# Substitutions in a minibinder against RRP5

The target is the S1 motif domain of the rRNA biogenesis protein RRP5 from Arabidopsis thaliana.

Target sequence: GSIVSGIIDTITSQAVIVRVKSKSVVKGTISAEHLADHHEQAKLIMSLLRPGYELDKLLVLDIEGNNMALSSK

Starting binder: SNPSSAAVLREAGRYLRLAMFLSEKTMKKILKKAAKEKGVENLSELSQDELMEKLKENLDEIAKKEGKKFEEYSDDELDEIAKKYQ

Co-folded model of the target and the binder:
Amino acid sequence: GSIVSGIIDTITSQAVIVRVKSKSVVKGTISAEHLADHHEQAKLIMSLLRPGYELDKLLVLDIEGNNMALSSK
Amino acid sequence: SNPSSAAVLREAGRYLRLAMFLSEKTMKKILKKAAKEKGVENLSELSQDELMEKLKENLDEIAKKEGKKFEEYSDDELDEIAKKYQ
């Protein structure tokens, strides 16, 4: 249940990969389903995201090694 | 990167976070207005920069309607605005 901020690293068709600001070696993954409830809206948001954008208030859902599963809620 | 670039990138993230929580109906209205203002039939005809600019303009209008400029809202206040438009 932690809250973190991430800087976008990579955007794929199904997920957004971020670098977690507080832990520089940690990567986070936000799946498309955690960006918006509606498929077309999620696709639009992903098309507008760019590497370097900062996303705040990401909820940590799970941690596995140096990877975090994140939600934008 | 320089401080003004970082601020721009952080602000872009704040706009897109608000957009993530808008209802499908509100998003469709915003996108339809953007297409009309650019004189295109389909949003695919707009560049990412053009679409982002129109999105920001519409979210700025929502922010002003709620009482102040987008940049003046805290992240918590933006979350409260989002709840009104879910």
């Amino acid at each position: 249940g932690s809250i973190v901020s991430g800087i976008i690293d990579t955007i794929t068709s199904q997920a957004v990969i971020v670098r977690v600001k507080s832990k520089s070696v940690v990567k986070g993954t936000i799946s498309a389903e955690h960006l918006a409830d509606h498929h077309e809206q999620a696709k639009l948001i992903m098309s507008l995201l760019r590497p370097g954008y900062e996303l705040d208030k990401l909820l940590v859902l799970d941690i596995e090694g140096n990877n975090m599963a994140l939600s934008s809620k | 990167s320089n401080p003004s670039s970082a601020a721009v990138l952080r602000e872009a993230g704040r706009y897109l976070r608000l957009a993530m929580f808008l209802s499908e109906k509100t998003m469709k209205k915003i996108l339809k207005k953007a297409a009309k203002e650019k004189g295109v039939e389909n949003l695919s005809e707009l560049s990412q920069d053009e679409l982002m600019e129109k999105l920001k303009e519409n979210l700025d209008e929502i922010a002003k309607k709620e009482g102040k400029k987008f940049e003046e809202y805290s992240d918590d206040e933006l979350d409260e605005i989002a709840k009104k438009y879910q």

Nothing here was measured at the bench: all structures and outcomes are computational predictions.

## Round 1: Leu16Glu

Q: What does Leu16Glu do in the binder's first helix?

A: It brings a large predicted loss. Leu16 rests against target Leu48, Leu49 and Tyr53, and the glutamate variant cannot be placed reliably. Burying a charge in this hydrophobic patch is probably costly.

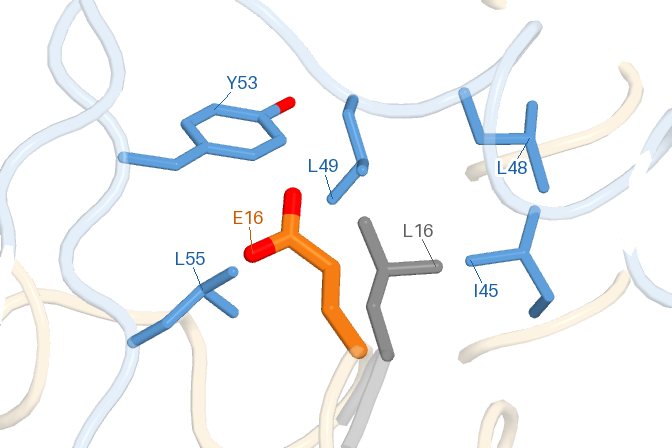
Leu16Glu laid onto the earlier design's pose near target Leu48, Leu49 and Tyr53, with the old side chain gray, the new one orange and target residues blue. Dashes in these pictures mark polar contacts in a single prediction; the text counts only contacts that most of the models share.

## Round 2: Ala12Ile/Gly13Leu

Q: How does the same helix take the added bulk of Ala12Ile/Gly13Leu?

A: The variant ranks far lower than the start. Ala12 touches target Tyr53, while Gly13 grazes target Glu54 and Leu55. With both enlarged, no convincing complex emerges, suggesting crowding at either or both positions.

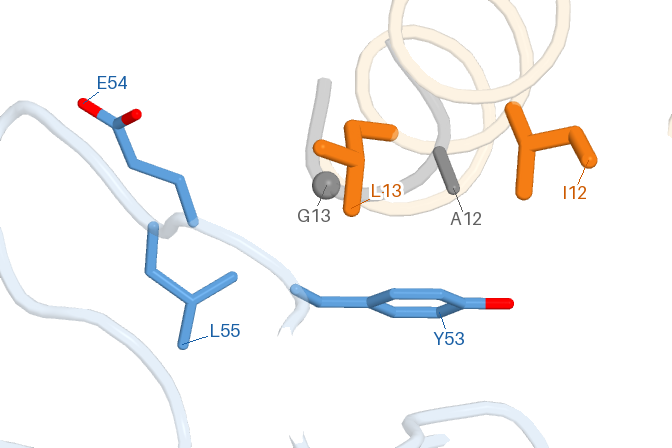
Ala12Ile/Gly13Leu beside target Tyr53, Glu54 and Leu55.

## Round 3: Leu9Met/Gly13Asp

Q: What about Leu9Met/Gly13Asp, also in helix 1?

A: This pair is expected to reduce affinity sharply. Leu9 lies against target Gly52 and Tyr53, but the variant's position is uncertain. Target Glu54 may repel the new aspartate, although the two effects are not separated.

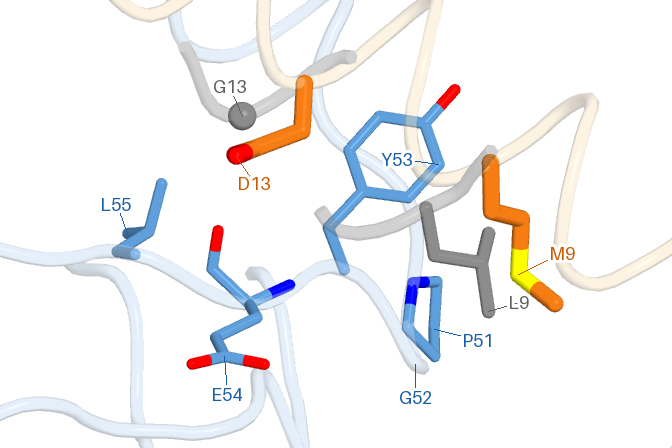
Leu9Met/Gly13Asp with target Gly52, Tyr53 and Glu54.

## Round 4: Met20Lys/Asp49Pro

Q: Where does Met20Lys/Asp49Pro, spanning helices 1 and 3, rank?

A: Lower than the start. Met20 nestles among target Leu35, Ile45 and Leu55, whereas lysine hydrogen-bonds to target Ser72 instead. Proline gives up Asp49's salt bridge to target Arg50, and other contacts shift. Either lost packing or lost charge pairing could be responsible.

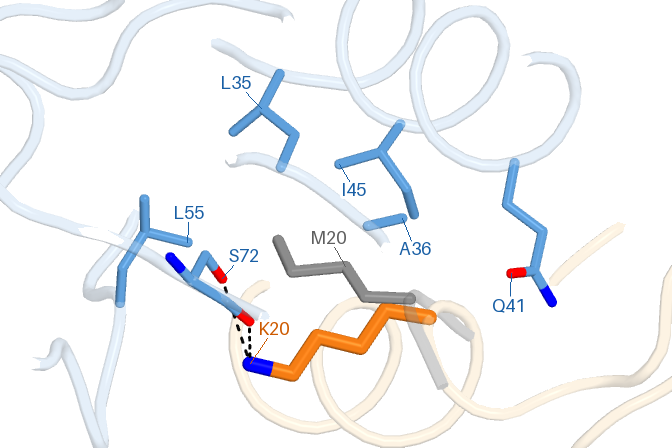
Met20Lys with target Leu35, Ile45, Leu55 and Ser72.

## Round 5: Arg17Trp

Q: Arg17Trp puts a large aromatic group on helix 1. What follows?

A: A steep predicted loss. Arginine lies along target Lys57, despite their like charges, and hydrogen-bonds to the backbone of target Asp56. Tryptophan yields no dependable arrangement, perhaps because its rigid rings cannot imitate that flexible reach.

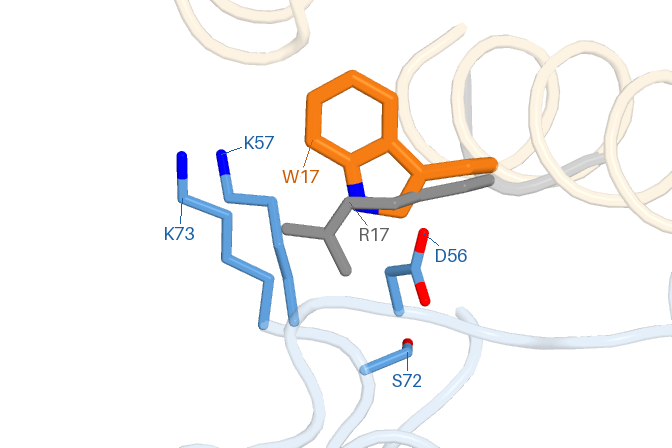
Arg17Trp near target Asp56 and Lys57.

## Round 6: Arg17His

Q: And the smaller ring of Arg17His?

A: It ranks lower than the start. Histidine keeps the contact with target Lys57 and removes the like-charge pairing, but loses the bond to target Asp56. That bond seems worth more than any relief from repulsion.

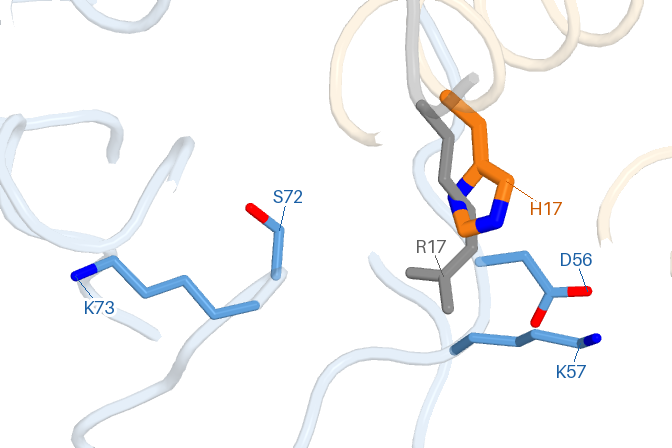
Arg17His near target Asp56 and Lys57.

## Round 7: Ala19Thr

Q: How does Ala19Thr fare, late in helix 1?

A: It is expected to reduce affinity greatly. Ala19's backbone hydrogen-bonds to target Gln41, and threonine leaves the binder without a trustworthy placement. Its branched side chain may obstruct this close approach or strain the helix.

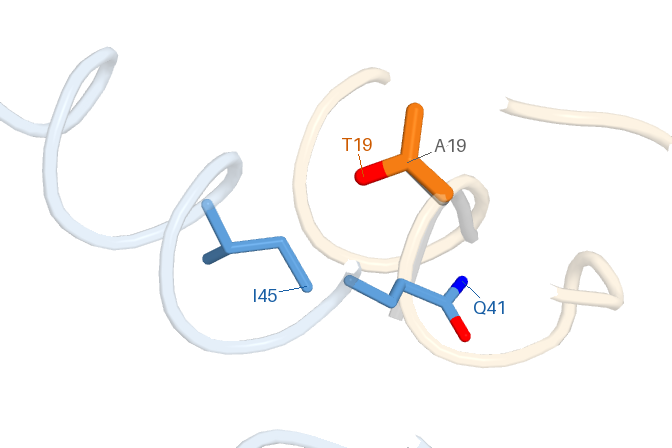
Ala19Thr beside target Gln41 and Ile45.

## Round 8: Gly13Ile

Q: What happens when position 13 changes alone, as Gly13Ile?

A: The design ranks far lower. Glycine's light touch on target Glu54 and Leu55 gives way to an uncertain complex. Helix 1 may pass too near this target strand to accommodate isoleucine.

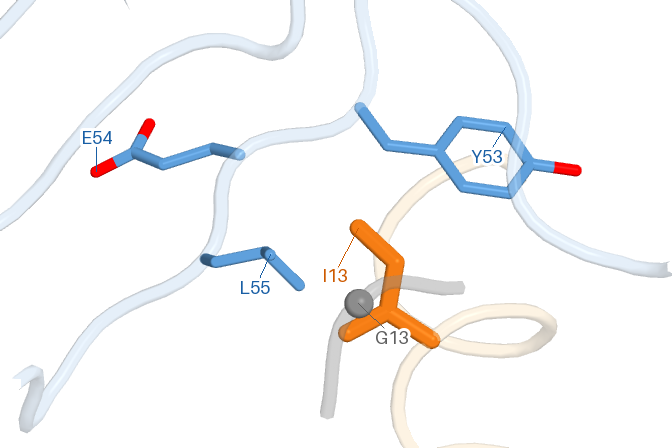
Gly13Ile with target Tyr53, Glu54 and Leu55.

## Round 9: Met20Phe

Q: Met20Phe exchanges one hydrophobic side chain for another. What is the effect?

A: A predicted loss. Phenylalanine keeps target Leu35 and Ile45 and adds target His34, Ala36 and Ser72, but leaves target Leu55. Flexible methionine probably fits this patch better, even though the ring touches more residues.

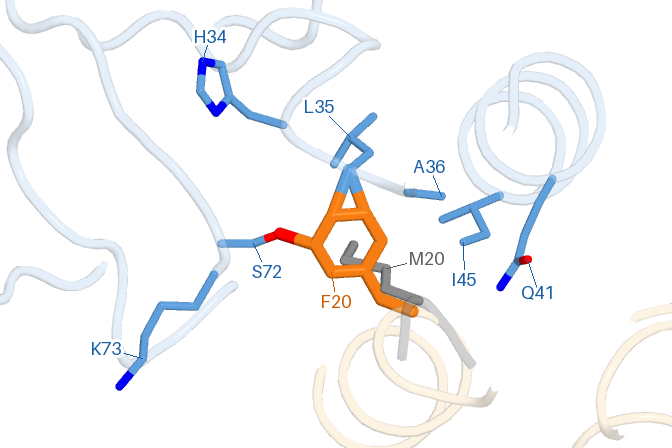
Met20Phe among target His34, Leu35, Ala36, Ile45 and Ser72.

## Round 10: Phe21Lys/Met52Val

Q: How does Phe21Lys/Met52Val, in helices 1 and 3, compare?

A: It ranks lower, so the start remains the best design so far. Phe21 leans on target Ser72 and Lys73, which lysine here only brushes. Valine, like Met52, contacts target Leu48. This round alone cannot divide the cost between them.

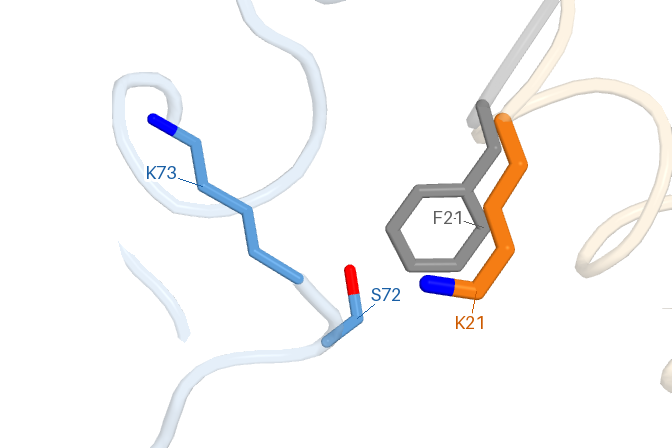
Phe21Lys beside target Ser72 and Lys73.

## Round 11: Phe21Lys

Q: What does Phe21Lys do by itself?

A: It gives a predicted gain and is carried forward. Lysine replaces aromatic packing with a hydrogen bond to the backbone of target Ser72, and binder Met20 and Asp75 pick up target Leu49 and Lys57, respectively. This implicates Met52Val in the previous loss, perhaps because shorter valine covers target Leu48 less well.

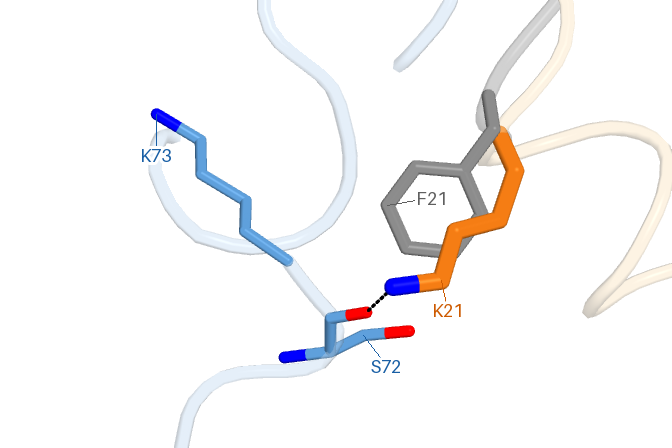
Phe21Lys with target Ser72 and Lys73.

## Round 12: Leu9Lys/Asp75Ser

Q: With Lys21 in place, what comes of Leu9Lys/Asp75Ser?

A: The pair is expected to enhance affinity and joins the best design so far. Lys9 preserves leucine's contacts with target Gly52 and Tyr53. In helix 4, Ser75 hydrogen-bonds to target Asp56, where aspartate sets one negative charge beside another.

Binder Arg17 also gains a salt bridge to target Asp56, and binder Met20 a backbone hydrogen bond to target Gln41. Relieved repulsion is a plausible explanation, but neither substitution is tested alone.

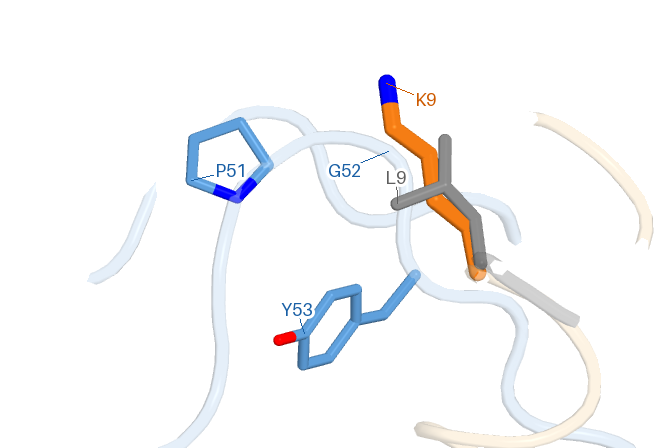
Leu9Lys near target Pro51, Gly52 and Tyr53.

## Round 13: Ala19Gly

Q: Ala19Gly removes a methyl group. How does the design respond?

A: It ranks far lower, and alanine stays. Glycine retains the backbone bond to target Gln41, but neighboring binder Met20 loses its own. That hardly explains so large a drop, though glycine may also loosen the helix.

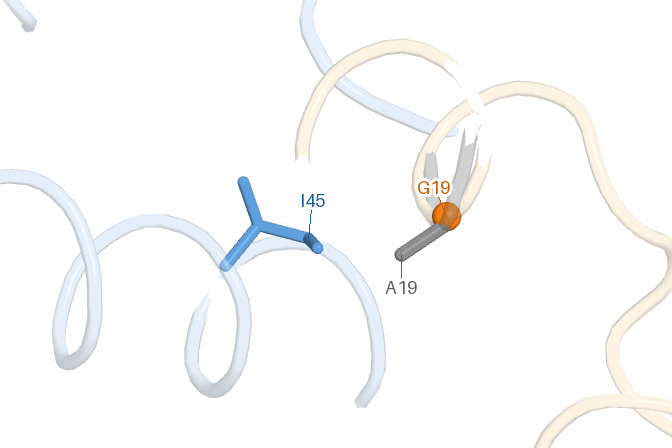
Ala19Gly beside target Ile45.

## Round 14: Leu16His/Leu22Ile

Q: What of Leu16His/Leu22Ile, in helix 1 and the following loop?

A: The predicted loss is large. His16 keeps leucine's partners, adds target Ile45 and hydrogen-bonds to the backbone of target Leu48. Ile22 preserves a backbone bond to target Gln41.

However, binder Arg17 loses its salt bridge, and binder Met20 loses its links to target Gln41 and Leu49. A polar ring in the hydrophobic patch is a likely cause, echoing Leu16Glu, though Ile22 may contribute.

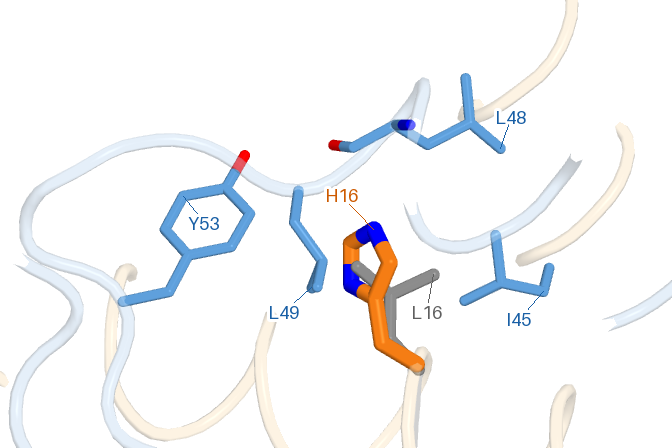
Leu16His among target Ile45, Leu48, Leu49 and Tyr53.

## Round 15: Arg10Lys

Q: Arg10Lys keeps a positive charge on helix 1. Where does it rank?

A: About level with the best design so far, which keeps arginine. Lysine still lies against target Glu54 but lacks the salt bridge to it, suggesting that this charge pair adds little.

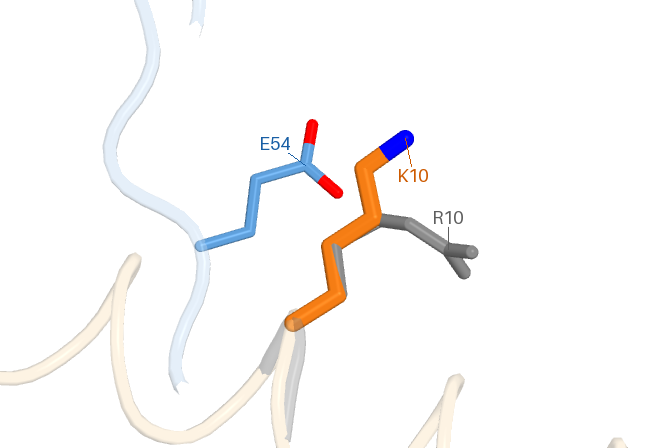
Arg10Lys beside target Glu54.

## Round 16: Glu24Trp

Q: What does Glu24Trp bring to helix 2?

A: A predicted gain, and it is kept. Glutamate touches and hydrogen-bonds to target His38. Tryptophan drops that bond but spreads across target His38, Glu40 and Gln41. Broader packing probably helps, as may removing a negative charge near target Glu40.

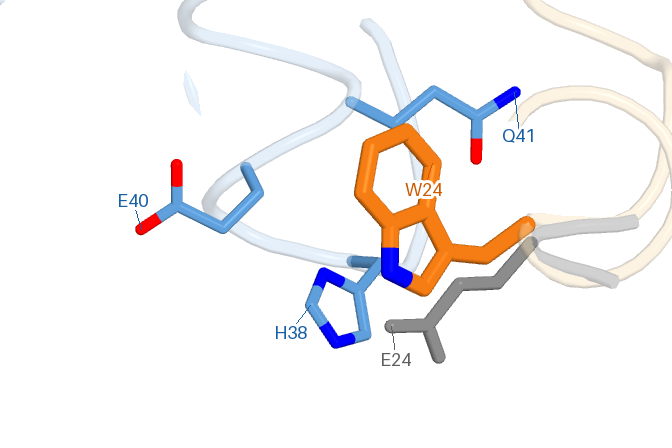
Glu24Trp with target His38, Glu40 and Gln41.

## Round 17: Lys21Tyr

Q: Lys21Tyr offers both a ring and a hydrogen-bond donor. How does it fare?

A: It is expected to reduce affinity, so lysine remains. Tyrosine keeps the bond to target Ser72's backbone and the contact with target Lys73, and adds packing against that serine. The contacts do not explain the loss.

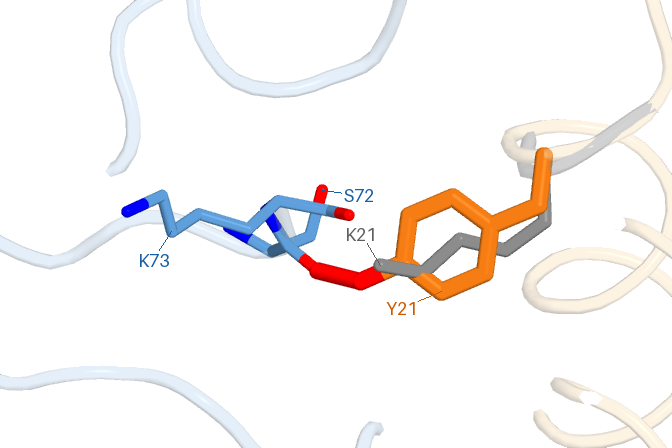
Lys21Tyr near target Ser72 and Lys73.

## Round 18: Gly13Phe

Q: What results from the flat ring of Gly13Phe?

A: The variant ranks far lower and is dropped. Phenylalanine presses on target Leu55, which glycine only skims, while binder Met20 loses that partner and binder Arg17 loses its salt bridge to target Asp56. The ring appears to displace more useful contacts.

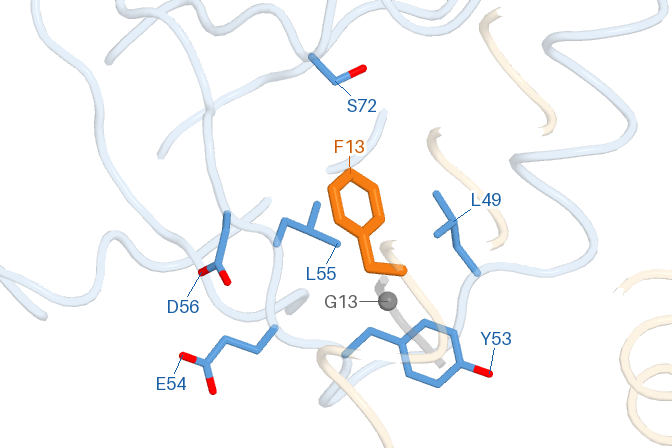
Gly13Phe with target Tyr53, Glu54, Leu55 and Asp56.

## The design with Leu9Lys/Phe21Lys/Glu24Trp/Asp75Ser

The best design overall combines these substitutions. It ranks far higher than the start, and its interface is predicted with confidence.

Final binder: SNPSSAAVKREAGRYLRLAMKLSWKTMKKILKKAAKEKGVENLSELSQDELMEKLKENLDEIAKKEGKKFEEYSSDELDEIAKKYQ

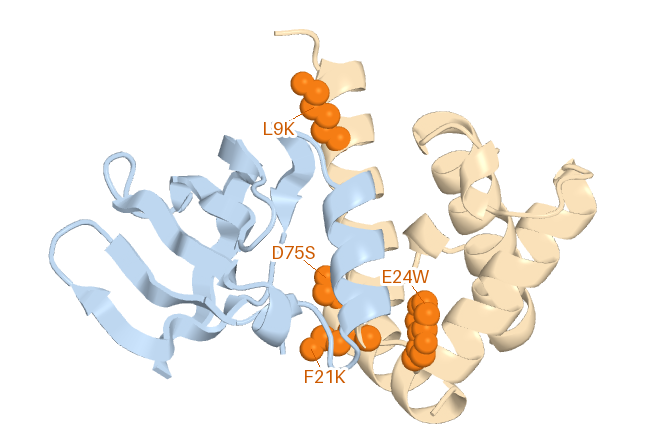
The final complex, with the target pale blue, the binder pale orange and side chains that differ from the start as orange spheres.

## What this target wants from a binder

The predictions favor a closely fitted first helix. Binder Leu16 and Met20 supply nonaromatic hydrophobic side chains for target Leu35, Ile45, Leu48, Leu49, Tyr53 and Leu55. Binder Arg17 provides a long, charged donor for target Asp56. Position 13 does best as glycine, and position 19 as alanine, in the stretch whose backbone meets target Gln41.

Around this core, they favor binder Lys21 by target Ser72, a broad Trp24 over target His38, Glu40 and Gln41, and probably a long Met52 on target Leu48. Neutral, polar Ser75 beside target Asp56 is favored in combination with binder Lys9.

They argue against bulk at binder position 13, polar or charged residues at 16, threonine or glycine at 19, and aromatic rings at 17, 20 and 21, even where a ring adds contacts.